Designing a minibinder against a YhgA-like transposase

A tyrosine on one helix of the YhgA-like transposase from Coprococcus sits among hydrophobic side chains, close to an exposed beta strand. Together they form the site for an 81-residue minibinder. Nothing here is measured: the structures are predictions, and the effect of each substitution is inferred from how a model rates the interface.

Target sequence: MIYHEKRVRFPKPKYIVFYNGTKNQPDSMELRLSDCFENTDNDAPCLECTATMLNINYGHNQELMKHCRRLKEYSIFVQCVREYIQSEPSVEDALEKAIDTCIHQDVLADFLKKHRAEVTNMILTTYDKDLYEKTLKEDAREEGRAEGLMEGRAEIRAELNEFKLLNKYLLKAKRYSDLERATEDIEYQKKLLKEFGIE

Starting binder: SNEFFLLFALLFVELAAKNAPDGTVVDVIVDGRRYRRSSSGSDAVADAPPGSSITINLFRVDDDDGDDVFVVLIVDHPRRR

Here is the predicted structure of the unmutated complex.
Amino acid sequence: MIYHEKRVRFPKPKYIVFYNGTKNQPDSMELRLSDCFENTDNDAPCLECTATMLNINYGHNQELMKHCRRLKEYSIFVQCVREYIQSEPSVEDALEKAIDTCIHQDVLADFLKKHRAEVTNMILTTYDKDLYEKTLKEDAREEGRAEGLMEGRAEIRAELNEFKLLNKYLLKAKRYSDLERATEDIEYQKKLLKEFGIE
Amino acid sequence: SNEFFLLFALLFVELAAKNAPDGTVVDVIVDGRRYRRSSSGSDAVADAPPGSSITINLFRVDDDDGDDVFVVLIVDHPRRR
Repeated sequence: MIYHEKRVRFPKPKYIVFYNGTKNQPDSMELRLSDCFENTDNDAPCLECTATMLNINYGHNQELMKHCRRLKEYSIFVQCVREYIQSEPSVEDALEKAIDTCIHQDVLADFLKKHRAEVTNMILTTYDKDLYEKTLKEDAREEGRAEGLMEGRAEIRAELNEFKLLNKYLLKAKRYSDLERATEDIEYQKKLLKEFGIE
Repeated sequence: SNEFFLLFALLFVELAAKNAPDGTVVDVIVDGRRYRRSSSGSDAVADAPPGSSITINLFRVDDDDGDDVFVVLIVDHPRRR
């Protein structure tokens, strides 16, 4: 052999996707990047990425769960929290009861004892954020309807809608520096509104 | 929703370090933060680099309907001679 080129070698990545949502999903499936494309012509993809999706909700992948006790206990804890949330007056009460129940039943008990405050804060913070965002949207609609009789506030609402539309266009055009500057400089924002034909 | 992602990540970091082969450095990256663990707690005399390493990236991804999906990318870095 006269001459050959050495290839650089990379470790092969493994992609695993854990499904932990609330929809009815199978225990496992293969995910392929090529399945996300619309009709492609000659059809070996130039590059393929595959992943394995595993459903880690309670009652799924029971053979895997027999071999991975911590994952099984995680699924039991998640189910317990979800059930208490439906029956208790607050998320805080539900979570305290779920943690106590799991500790008494030796489900993630050593982990929950060590990390009780941390676990509680993580879940409440995420849950409160989702509820806050939902409530903020509801209050904005409700305030808009209640104040629709106040003409000065209709003008403010129109200006907010123009700003939202401008931001949408700037994001689509990938003009991120203009987006940032527009939040800090009202005259620049007005200039951009004229540029995009937004009154 | 993603309320359980951080719980899963915290649990996963502990489990990955506990179950890695001896002499393996495990890096778990959660939302851009690195949690490095050694499978062995051994000290001073082991100034040599570890025999192999595993990098695990843990991502939270919402699907179109807001369901939680946890993506794990695992890369083994075996020791080179």

That tyrosine is the target's Tyr74. The binder's first helix surrounds it with Leu7, Phe8 and Leu11, while its fourth strand pairs with the target's strand through backbone hydrogen bonds. Each step alters the template, meaning the best binder so far.

Step 1 changes Glu3 to Leu and Asp68 to Glu, both in loops. Predicted binding is improved, and this becomes the template. Glu3 lies near the target's like-charged Asp130, whereas Leu3 meets the target's Leu95 in a shifted pose. Position 68 keeps its backbone hydrogen bonds to the target's Asn20 and Gly21, and salt bridges form elsewhere. Relief of charge repulsion may contribute, though neither substitution is tested alone.

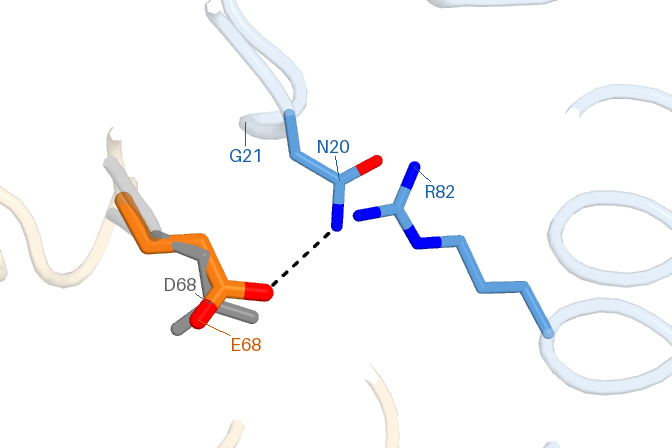
Asp68 to Glu near target Asn20, Gly21 and Arg82, with the old binder overlaid on the new pose, the old side chain gray, the new one orange and target residues blue. In every panel, a dashed line is a polar contact in that particular model; only those that persist from model to model count as bonds in the text.

Step 2 changes Asp64 to Met, and predicted binding is unchanged. Neither side chain at this loop position holds a steady contact with the target. The template stays.

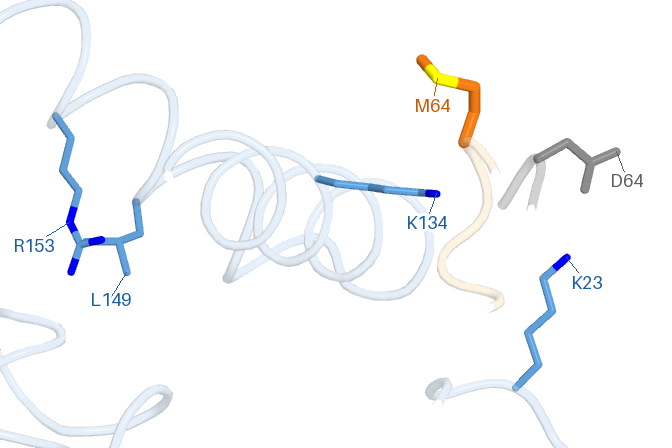
Asp64 to Met, with target Lys23, Lys134, Leu149 and Arg153.

Step 3 combines Leu7 to Phe, Asp67 to Ala and His77 to Arg. The set is predicted to be harmful and is dropped. Phe7 reaches more of the target's hydrophobic surface, including Leu108 and Leu112, but Ala67 in the loop loses the hydrogen bond to the target's Tyr19. Strand position 77 only grazes the target either way. Extra packing in one place does not guarantee a better interface.

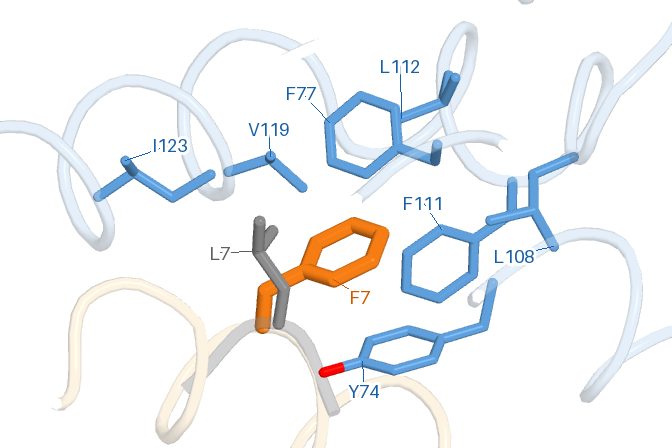
Leu7 to Phe among target Tyr74, Phe77, Leu108, Phe111, Leu112 and Val119.

Step 4 changes Leu6 to Ser and Glu68 to Asp. By the model, this variant is less likely to bind, so the template stands. Leu6 on the helix rests against the target's Met122 and Thr126, while the small, polar serine reaches only Met122. Asp68 retains the backbone bonds, which suggests, without proving, that the cost lies in lost hydrophobic packing.

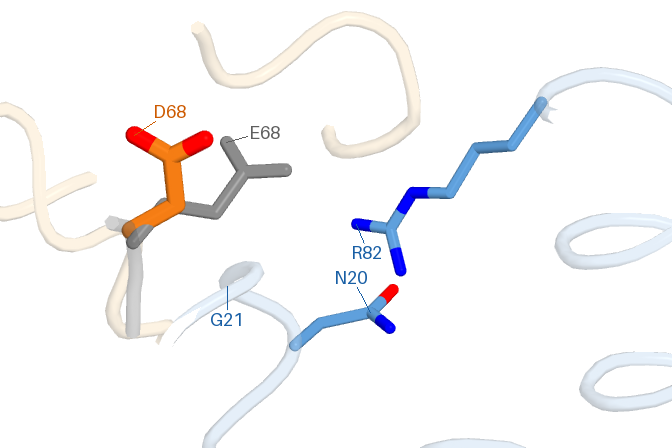
Glu68 to Asp beside target Asn20, Gly21 and Arg82.

Step 5 changes Leu7 to Asn. Predicted binding is greatly reduced. Leu7 nestles against the target's Phe77 and Val119, and with asparagine the model cannot place the binder reliably. The two side chains are similar in size, so the likely trouble is burying an amide without hydrogen-bond partners.

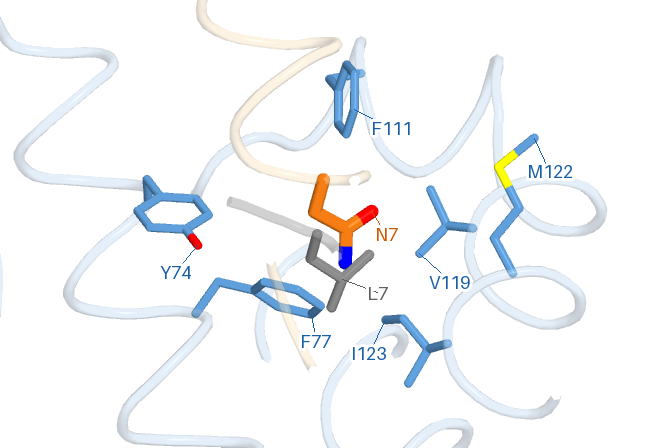
Leu7 to Asn, with target Tyr74, Phe77, Phe111 and Val119.

Step 6 changes Phe70 to Asp and Val72 to Met, a pair predicted to be very harmful. In the template, these strand residues bond to the backbone of the target's Phe18 and Ile16, and their side chains cover its Asn20, Ile56 and Phe18. The variant has no dependable placement. A buried charge, crowding by methionine or both could be responsible.

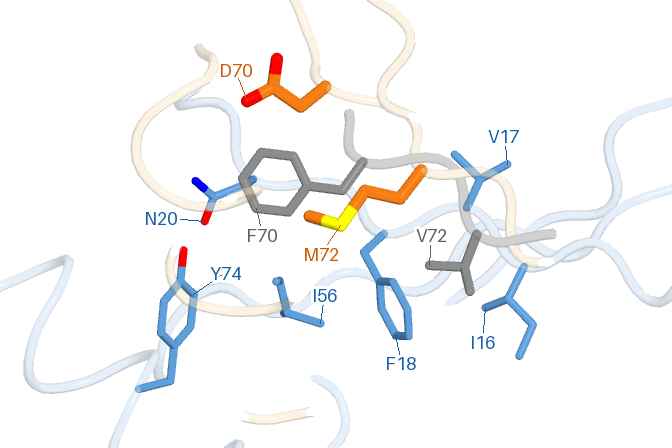
Phe70 to Asp and Val72 to Met, overlaid on the earlier pose near target Ile16, Phe18, Asn20 and Ile56.

Step 7 changes Asp62 to Gln and Glu68 to Asn, leaving the design far less likely to bind, by the model. Loop position 62 has no lasting target contact before or after. Asn68 merely brushes the target's Asn20 and Gly21, where Glu68 makes backbone bonds, and the binder's Asp76 loses its salt bridge to the target's Lys14. Asparagine has the same backbone atoms, so the loop probably sits differently.

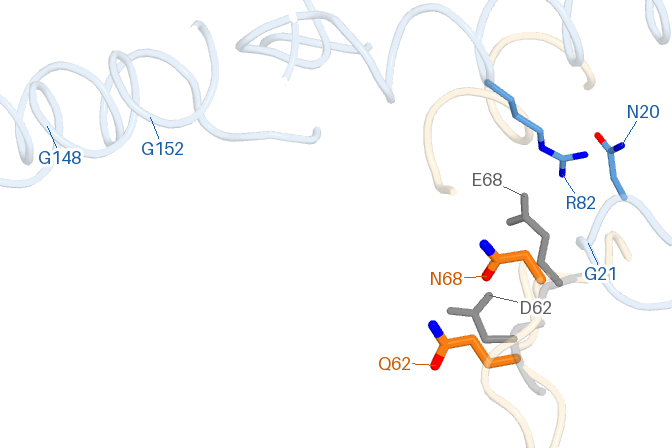
Glu68 to Asn and Asp62 to Gln, with target Asn20, Gly21, Arg82, Gly148 and Gly152.

Step 8 changes Asp64 to Glu, which is predicted to be harmless but brings no gain. The longer side chain just reaches the target's Arg141, where aspartate has no steady partner. The template is still the one from step 1.

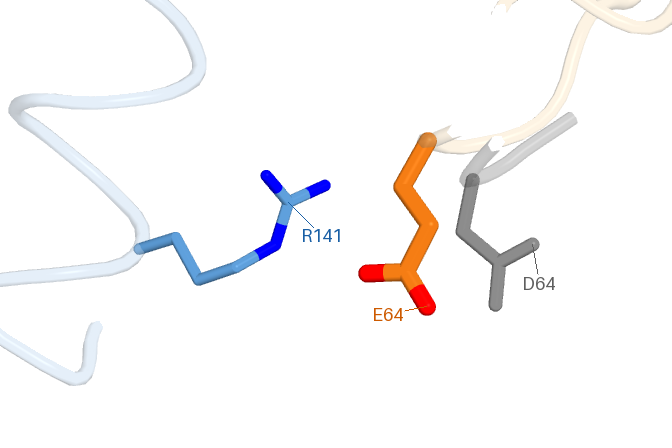
Asp64 to Glu near target Arg141, with the old binder overlaid on the new pose.

Step 9 changes Val72 to Ala. The substitution is predicted to be helpful and enters the template. Alanine keeps the backbone bond to the target's Ile16 but gives up valine's contact with the target's Phe18. The binder's Phe12 now meets that ring, and its Leu7 trades the target's Val119 for Tyr74 and Phe111. A smaller side chain on the strand may let the helix settle closer.

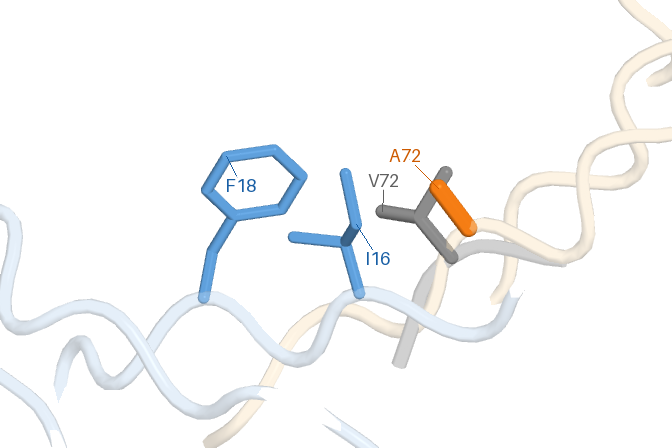
Val72 to Ala beside target Ile16 and Phe18.

Step 10 changes Leu3 to His and Phe8 to Val, and predicted binding is sharply reduced. Leu3 touches the target's Leu95, while Phe8 spans its Phe18, Ile56 and Tyr74. Without them, the model finds no convincing pose. Valine is probably too short to bridge that gap, although the more polar histidine may share the blame.

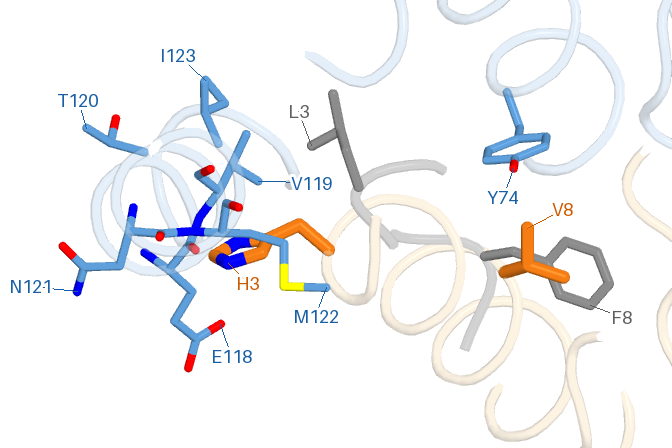
Leu3 to His and Phe8 to Val, overlaid on the earlier pose with target Tyr74, Val119, Met122 and Ile123.

Step 11 changes Leu6 to Ile and Leu10 to Phe on the helix. The model finds this variant about as likely to bind, and it is not kept. Position 6 still touches the target's Met122, and Phe10 adds that residue to an existing contact with the target's Phe111. Both positions seem to tolerate another hydrophobic shape.

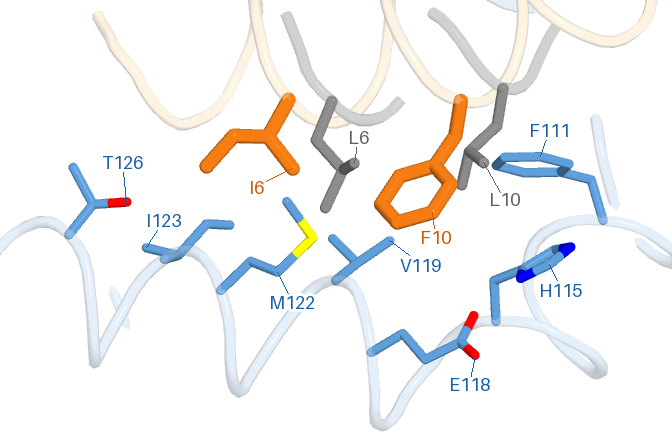
Leu10 to Phe and Leu6 to Ile near target Phe111, His115, Met122 and Thr126.

Step 12 combines Leu11 to Phe, Lys18 to Glu and Glu68 to Asp. Predicted binding is improved, and all three join the template. Phe11 keeps leucine's contacts with the target's Arg70 and Tyr74 and extends to its Leu71, Leu108 and Phe111. Farther along the helix, Glu18 forms a salt bridge with that arginine, which lysine would tend to repel. Asp68 pairs with the target's Arg82. Fuller packing and complementary charges plausibly both help, but their shares cannot be separated.

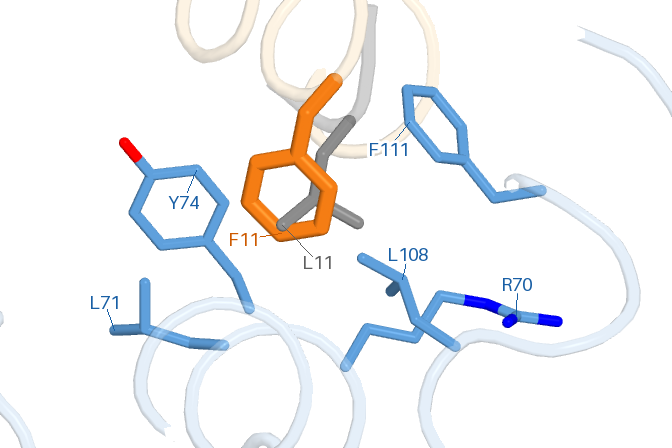
Leu11 to Phe among target Arg70, Leu71, Tyr74, Leu108 and Phe111.

Step 13 changes Leu6 to Met and Asp67 to Gln. Predicted binding is essentially unchanged, and the template stays. Methionine takes over leucine's contact with the target's Met122. Glutamine, like aspartate, hydrogen-bonds to the target's Tyr19, so a charge at position 67 appears dispensable.

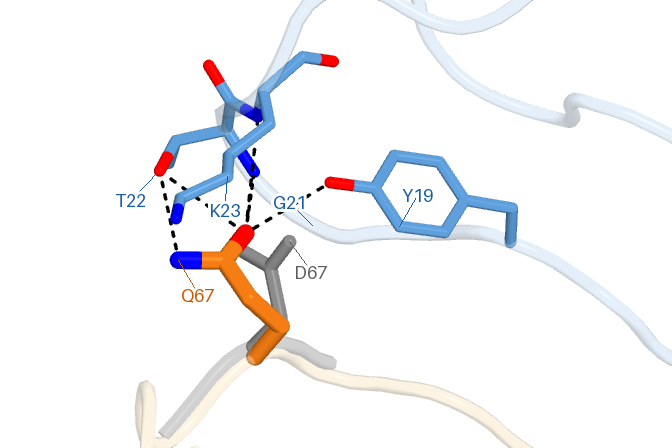
Asp67 to Gln beside target Tyr19, Gly21, Thr22 and Lys23.

Step 14 changes Asp67 to Asn, which is predicted to be harmful. Asparagine still bonds to the target's Thr22 but loses both the hydrogen bond and the packing with its Tyr19. That bond may be what counts: aspartate and glutamine make it, while asparagine and the earlier alanine, both in poorer variants, do not.

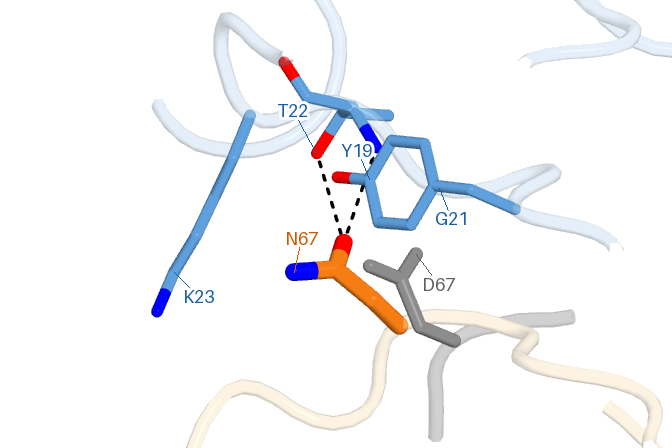
Asp67 to Asn beside target Tyr19, Gly21, Thr22 and Lys23.

Step 15 combines Phe11 to Tyr, Glu18 to Asn and Asp64 to Glu. By the model, the result is much less likely to bind. Tyr11 hydrogen-bonds to the backbone of the target's Arg70 and Leu71 but no longer packs against the latter. Asn18 loses the salt bridge to that arginine, and position 64 remains unengaged. The binder's Leu3, Phe4 and Leu7 also shed contacts, perhaps because the added hydroxyl or the missing charge displaces the helix.

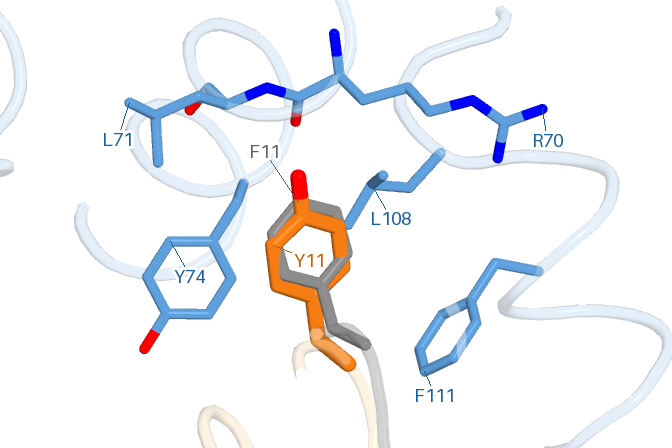
Phe11 to Tyr among target Arg70, Leu71, Tyr74, Leu108 and Phe111.

The best design is the template from step 12, which the model finds far more likely to bind than the start. It carries Glu3 to Leu, Leu11 to Phe, Lys18 to Glu and Val72 to Ala, with position 68 back at aspartate.

Best binder: SNLFFLLFALFFVELAAENAPDGTVVDVIVDGRRYRRSSSGSDAVADAPPGSSITINLFRVDDDDGDDVFVALIVDHPRRR

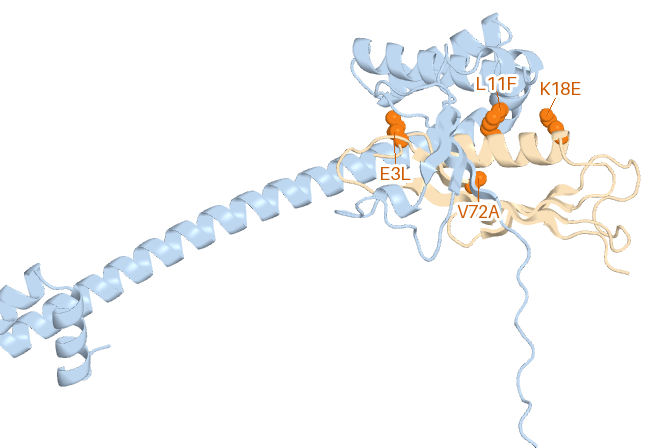
The whole complex, with the target pale blue, the binder pale orange and side chains that differ from the start as orange spheres.

The predictions favor a binder with a hydrophobic face around the target's Tyr74, built from Leu3, Phe4, Leu7, Phe8 and Phe11, with some freedom of nonpolar shape at positions 6 and 10. They favor acidic residues at binder positions 18 and 68, facing the target's Arg70 and Arg82, and a side chain at 67 that can hydrogen-bond to the target's Tyr19. The binder's pairing strand does best with Phe70 and a small residue at 72, while position 64 matters little. Avoid polar side chains in the hydrophobic face, most clearly at position 7. On the weaker evidence of combined substitutions, also avoid shrinking Phe8, adding a hydroxyl to Phe11 or replacing Phe70 with a charge.